Designing an antibody Fv against a Cro/C1-type HTH DNA-binding domain protein

The surface to be covered on this helix-turn-helix protein consists of short helices and their connecting loops, with a mix of charged, polar and nonpolar side chains. All structures and outcomes here come from a structural model and remain unverified by experiment.

Target sequence: MYHVDVNKLNGKIAERNTTKEALADAIGINRSTFYRRLKTSTLTIRDIHGICKELSLTANEAVEIFLAA

Starting Fv: VH: EVQLVESGGGLVQPGGSLRLSCVASGLTSDRIRSSWVRQAPGKGLEWVSAISSYLGYIYYSDSVKGRFTISRDSSMNTLYLQMDSLRVEDTAVYFCARRIIRPASDPSGPSNDSLYWGQGTLVTVSS VL: QSVVTQPPSVSAAPGQKVTISCSGGSFEDPYVLVSWYQQLPGTAPKLLIYDNNKRPSGIPDRFSGSKSGTSATLDITGLQTGDEADYYCGTPNEKDEGVVFGGGTKLTVL

Predicted starting complex, target first:
Amino acid sequence: MYHVDVNKLNGKIAERNTTKEALADAIGINRSTFYRRLKTSTLTIRDIHGICKELSLTANEAVEIFLAA
Amino acid sequence: EVQLVESGGGLVQPGGSLRLSCVASGLTSDRIRSSWVRQAPGKGLEWVSAISSYLGYIYYSDSVKGRFTISRDSSMNTLYLQMDSLRVEDTAVYFCARRIIRPASDPSGPSNDSLYWGQGTLVTVSS
Amino acid sequence: QSVVTQPPSVSAAPGQKVTISCSGGSFEDPYVLVSWYQQLPGTAPKLLIYDNNKRPSGIPDRFSGSKSGTSATLDITGLQTGDEADYYCGTPNEKDEGVVFGGGTKLTVL
């Protein structure tokens, strides 16, 4: 159904000069939990809100990354 | 040059309360993931609680949930553990462990060697 | 399961190699990352290895780590009497955002 476009997410991480470790900490989860949730498309809504805030994503960018078909 | 100093341990009766502090010196970052880890006499390490560096999300082990409260001051220099309803099994040396979380990008940036530990403070819960 | 198992003790002579094991059912997951900690007598723990096999700055390369199957290992070569300590592995908690430590392994250098 929907999945996370990891390539677009990685692109935004690079644009913002940050890391997946910093994102995981920002949303309050272990790095291994974050990687697992990315792989299995099981990010919570709280996770997504935290990522959007940390990366300053627009609504359109968030849809393209987190609601990919 | 980073040093963490715990304080606030002591002898307390079951059901009592203590407040631990961990004061940092030499920290140069406001992005610090902070944890309490304890070690009962002659036993191994046990994770107790953590607070994330930026948004301040808080986690507790099941053994302390509802009884302990982790917090930090606004400067990020001092970490606290409020311990209420203490039990004999809470007897341990309590260590403060703090890690600087930094964005990637700079080859000169720190590695994971930015994890620091204090020397510990002893909490004894005994009648 | 959140159980992580280590042997209670190992020993070897100065100059030799020792391997300390750490077993956990979650270790087959490539996203589970194992850390190793050294605790010298009477001191706080110190990070030796993170992310299965990476060394922090200041840790000599005679300490190395690996993870395969349900097992992680810490290898110590060129043993010195100063390596006599308790060694713990640590891994993410499956239920929450904490850390599960192994029970610890006492290394004796004979």

Numbering is sequential along each chain. Binder residues are marked VH or VL, and all others belong to the target. The starting design, which the model cannot dock reliably, is the initial best design so far.

1. Problem: What does VH Ser105→Gly / VL Asp51→Pro do to the starting design? Solution: Predicted affinity decreases. Both mutations alter backbone freedom, in CDR-H3 and CDR-L2 respectively, but neither design has a reliable pose, so contacts cannot explain the loss.

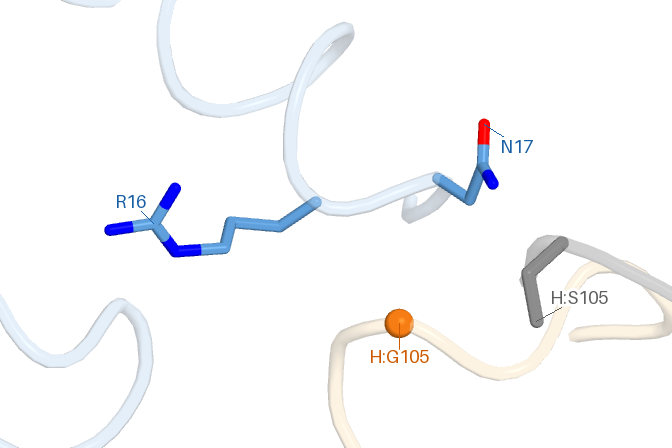
VH Ser105→Gly near target Arg16 and Asn17, with the old binder laid onto the new pose (old side chain gray, new orange, target residues blue). Only one of the repeated predictions is pictured each time, with dashes for its possible hydrogen bonds; the text goes by what most predictions agree on, which may be fewer bonds.

2. Problem: How does VH Arg99→Lys / VH Pro103→Trp / VL Asn93→Thr fare? Solution: Predicted affinity is about unchanged. Even with a large aromatic side chain in CDR-H3, the binding position remains uncertain, and the starting design stays.

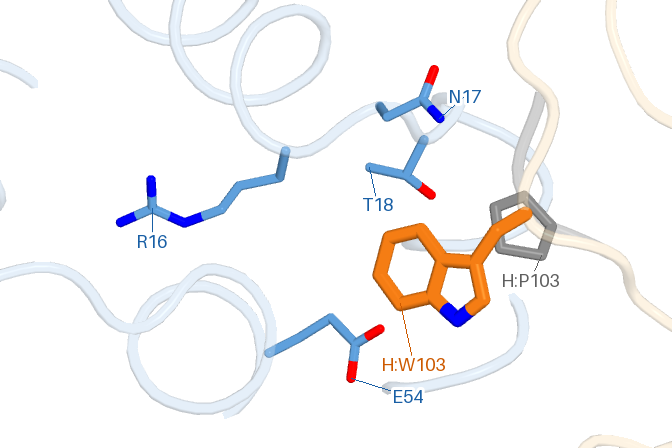
VH Pro103→Trp with target Arg16, Asn17, Thr18 and Glu54.

3. Problem: What follows from VH Tyr57→Arg / VH Arg102→Lys? Solution: The mutant is predicted to bind more weakly. CDR-H2 trades a ring for a positive charge, while CDR-H3 keeps its charge. Without a trustworthy pose, the cause is unclear.

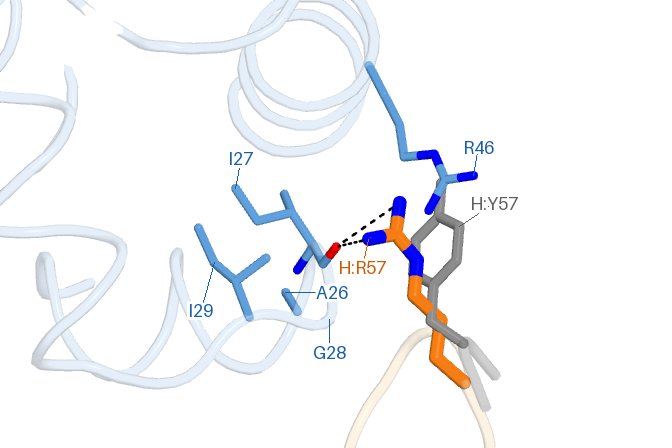
VH Tyr57→Arg with target Ala26 through Ile29 and Arg46.

4. Problem: What is the effect of VH Ser52→Tyr / VH Ile58→Thr / VL Glu97→Ser? Solution: Predicted affinity increases greatly, and this becomes the best design so far. A defined pose emerges. VH Tyr52 lies against Ala26, Ile27 and Gly28 and hydrogen-bonds to the Ala26 backbone. The VH Thr58 backbone bonds to Arg46, and VL Ser97 to the Gly28 backbone. Glycine leaves the main chain exposed, which plausibly suits a flat ring and hydroxyl groups, though no mutation can be credited alone.

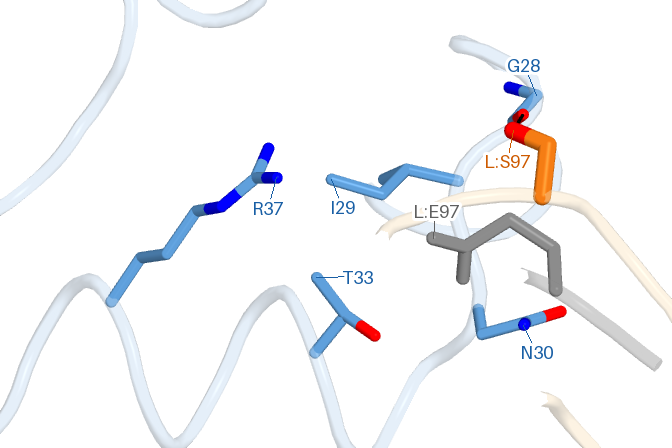
VL Glu97→Ser with target Gly28, Ile29, Asn30, Thr33 and Arg37.

5. Problem: How does VH Tyr57→Asp / VH Ala104→Met / VH Ser105→Ala compare? Solution: It is predicted to be very harmful. VH Asp57 forms a salt bridge with Arg46 but lacks the tyrosine's hydrogen bond to His49. VH Ala104 nestles against Thr18, Ala22, Leu23 and Glu54, bonding to Thr18 and Glu54 through its backbone; methionine, perhaps too large, only grazes the target, as does either residue at VH 105. The pose shifts, and VH Tyr52 leaves Ala26.

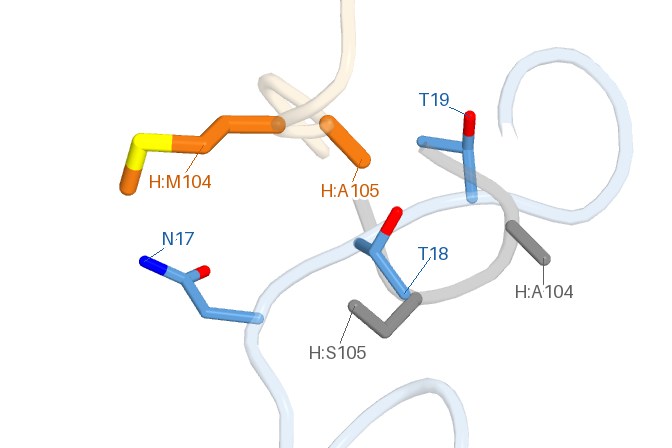
VH Ala104→Met / VH Ser105→Ala near target Asn17, Thr18 and Thr19, with the old binder laid onto the new pose.

6. Problem: What happens with VH Ile101→Ala / VL Gly98→Ala? Solution: Predicted affinity falls. The shortened VH side chain no longer packs against Ala26, and VL Ala98 loses the glycine's backbone hydrogen bond to Asn30. VH Tyr57 also releases His49. New salt bridges from VH Arg33 and VH Arg99 to Asp25 apparently do not compensate.

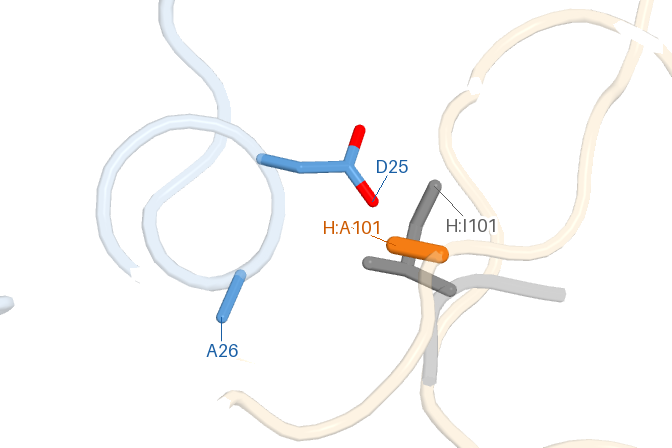
VH Ile101→Ala with target Asp25 and Ala26.

7. Problem: And with VH Ile101→Val / VL Pro56→Ala? Solution: The pair is predicted to be harmless, though it is not kept. Valine still covers Ala26, suggesting that a branched nonpolar side chain suffices. VL 56 makes no lasting contact either way, and VL Asp96 loses its backbone bond to Asn30 at no evident cost.

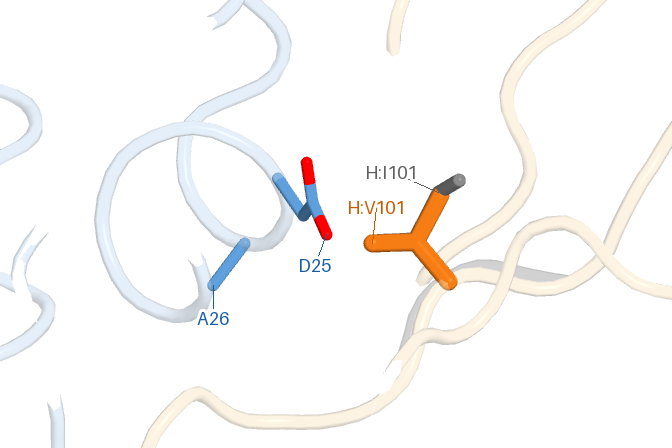
VH Ile101→Val with target Asp25 and Ala26.

8. Problem: What does VH Arg31→Leu / VL Gly98→Leu do? Solution: Predicted affinity decreases sharply, and the model no longer settles on a pose. Leucine cannot replace the salt bridge from VH Arg31 to Glu54, and it may crowd the place where the VL Gly98 backbone meets Asn30. Either could be responsible.

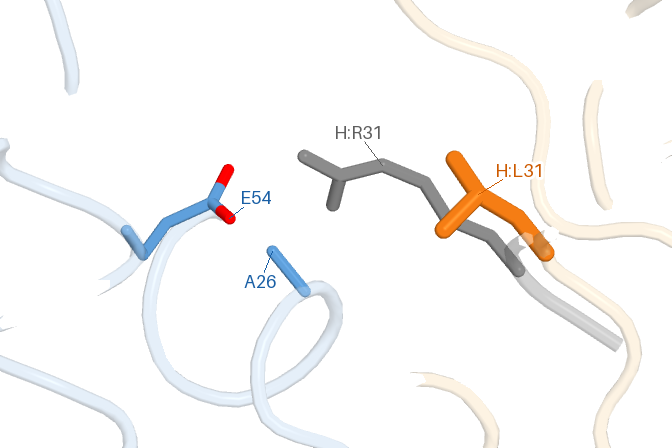
VH Arg31→Leu near target Ala26 and Glu54, with the mutant laid onto the earlier design's pose.

9. Problem: How does VH Pro110→Ser / VL Tyr31→Glu fare? Solution: The mutant is predicted to bind more tightly and becomes the best design so far. VH Ser110 brushes Asp25 and Arg31, where proline had no steady contact. VL Glu31 keeps the tyrosine's packing against Ser32 and Tyr35, but sits near the like-charged Glu21, and the VL Asp96 backbone bond to Asn30 disappears. These contacts do not readily explain the gain.

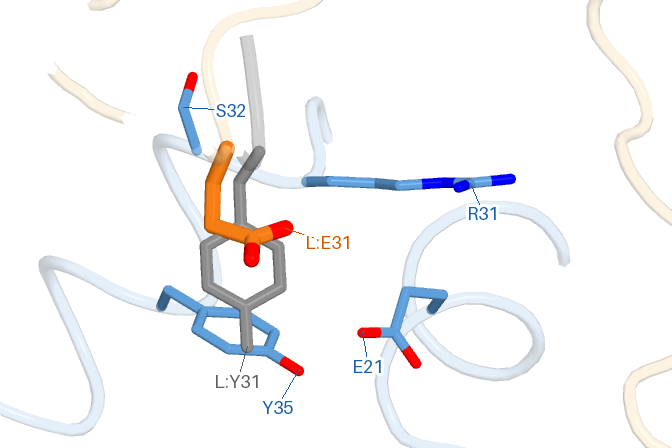
VL Tyr31→Glu with target Glu21, Arg31, Ser32 and Tyr35.

10. Problem: What results from VH Tyr52→His / VH Ser111→Arg? Solution: Weaker binding is predicted. The smaller ring retains Ile27 but gives up Gly28 and Ala26, including the hydrogen bond. VH Arg111 merely skims Asp25, against which serine packs. VH Tyr54 also loses its bonds to Lys53 and Glu54, and new salt bridges elsewhere seem insufficient.

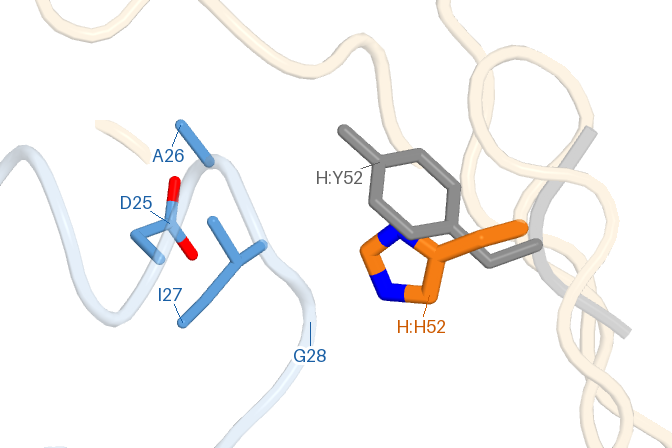
VH Tyr52→His with target Asp25, Ala26, Ile27 and Gly28.

11. Problem: What is the effect of VH Ser105→Thr / VH Ser111→Thr? Solution: These mutations are predicted to be harmful. VH Thr105 gains only glancing contacts, and VH Thr111 drops away from Asp25, perhaps because branching fits poorly there. Although VH Arg99 and VH Ser110 now engage Asp25, VH Arg33 loses its bond to Gly28 and VH Tyr54 its bond to Lys53.

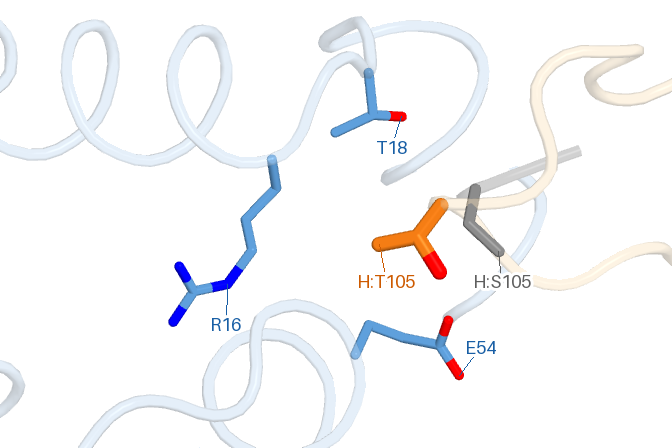
VH Ser105→Thr with target Arg16, Thr18 and Glu54.

12. Problem: How does VH Tyr59→Phe / VL Ser97→Thr compare? Solution: Predicted affinity decreases. Both positions now touch the Gly28 region only lightly, with or without the mutations, so local contacts explain little. The cost may lie with VH Tyr54, which loses its hold on Lys53 and Glu54 even as VL Asp96 gains bonds to Asn30 and Arg37.

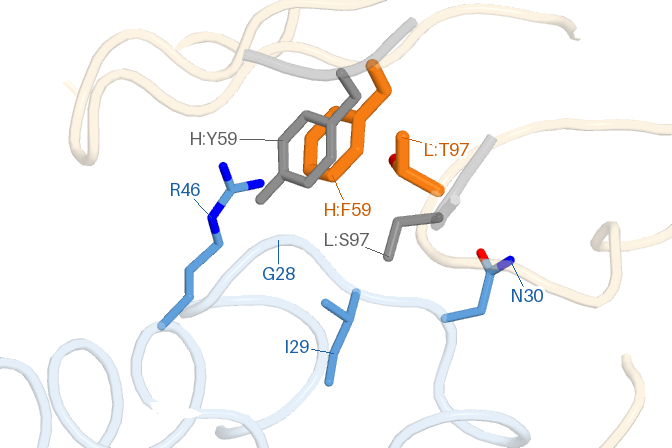
VL Ser97→Thr / VH Tyr59→Phe with target Gly28, Ile29, Asn30 and Arg46.

13. Problem: What follows from VH Tyr57→Pro / VL Pro92→Ala? Solution: The mutant is predicted to bind far more weakly and has no dependable pose. The mutations remove the ring resting on Arg46 and the proline resting on Asn30. Adding or removing proline may also reshape either loop.

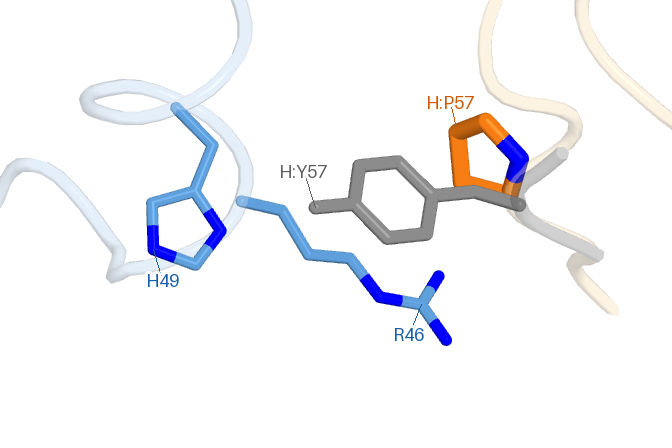
VH Tyr57→Pro near target Arg46 and His49, with the mutant laid onto the earlier design's pose.

14. Problem: What does VH Leu55→Phe / VL Glu31→Phe do? Solution: Predicted affinity drops steeply. VH Phe55 keeps Gly50 but trades Ile27 for Ala26 and Lys53. VL Phe31 removes the like-charge pairing with Glu21 and packs against Tyr35, Arg36 and Lys39 while leaving Ser32. The added bulk may disturb the fit, since the bonds from VH Arg33 to Gly28 and from VH Tyr54 to Lys53 and Glu54 vanish.

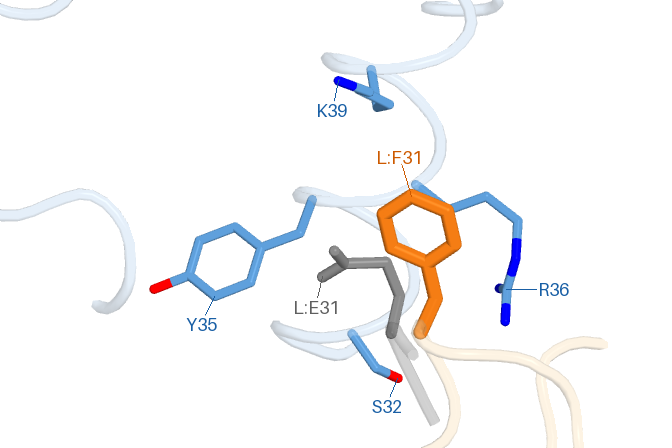
VL Glu31→Phe near target Ser32, Tyr35, Arg36 and Lys39, with the old binder laid onto the new pose.

15. Problem: What happens with VH Tyr57→Arg / VL Gly98→Tyr? Solution: The combination is predicted to be very harmful. VH Arg57 still packs on Arg46, bonds to the Ile27 backbone and pairs with Asp47, but approaches the positive Arg37. VL Tyr98 loses the glycine's bond to Asn30 and makes no steady contact, suggesting that a side chain fits poorly there. The VH Arg33 and VH Tyr54 hydrogen bonds are again lost.

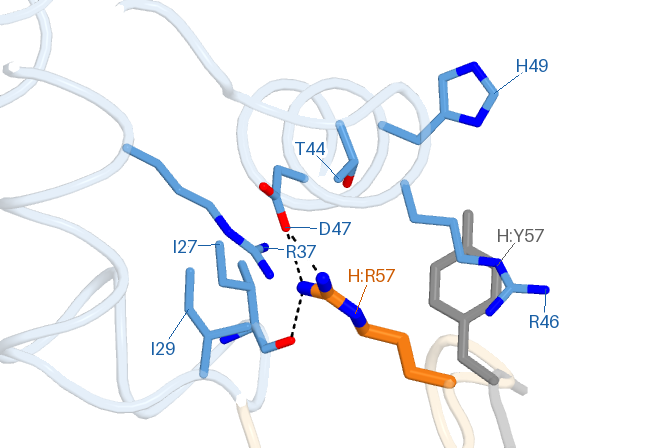
VH Tyr57→Arg with target Ile27, Arg37, Arg46, Asp47 and His49.

16. Problem: How does VH Arg33→Lys / VL Glu94→Asp fare? Solution: Predicted affinity increases, and the mutant is kept. VH Lys33 preserves the hydrogen bond to the Gly28 backbone. The shorter VL Asp94 exchanges a salt bridge with Arg36 for a bond from its own backbone. VL Asn93 and VL Asp96 gain bonds to Asn30, so a closer CDR-L3 fit may outweigh the lost packing of VH Tyr54 on Glu54.

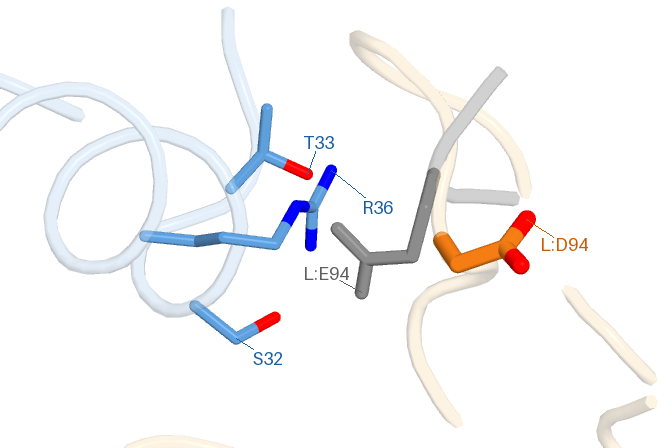
VL Glu94→Asp with target Ser32, Thr33 and Arg36.

The best design overall combines the mutations of mutants 4, 9 and 16. It is predicted to bind far more tightly than the start, with moderate confidence in its interface.

Final Fv: VH: EVQLVESGGGLVQPGGSLRLSCVASGLTSDRIKSSWVRQAPGKGLEWVSAIYSYLGYTYYSDSVKGRFTISRDSSMNTLYLQMDSLRVEDTAVYFCARRIIRPASDPSGSSNDSLYWGQGTLVTVSS VL: QSVVTQPPSVSAAPGQKVTISCSGGSFEDPEVLVSWYQQLPGTAPKLLIYDNNKRPSGIPDRFSGSKSGTSATLDITGLQTGDEADYYCGTPNDKDSGVVFGGGTKLTVL

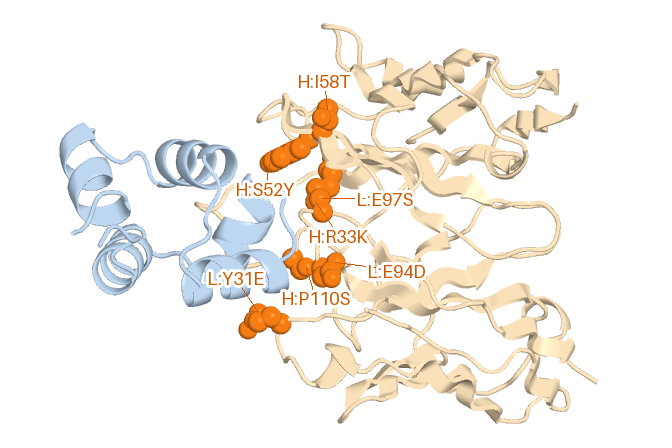
The final complex, with the target pale blue, the binder pale orange and side chains that differ from the start as orange spheres.

The predictions favor a binder that grips the target from Ala26 to Asn30. Tyrosine at VH 52, leucine at VH 55 and isoleucine or valine at VH 101 cover the nonpolar Ala26 and Ile27, while lysine at VH 33 and serine at VL 97 bond to the Gly28 backbone. CDR-L3 surrounds Asn30, largely with backbone bonds, and is favored with proline at VL 92, aspartate at VL 94 and glycine at VL 98.

Around this center, the model prefers VH Tyr57 and VH Thr58 at Arg46, VH Tyr54 at Lys53, the positive VH Arg31 at Glu54 and the negative VL Asp96 at Arg37. Small residues suit VH 104 and VH 111.

Since the mutations come in groups, these individual preferences are inferences. The predictions argue against enlarging VL 98, VH 55, VH 104 or VH 111, replacing tyrosine at VH 52 or VH 57, and gaining salt bridges at the expense of close packing and backbone hydrogen bonds.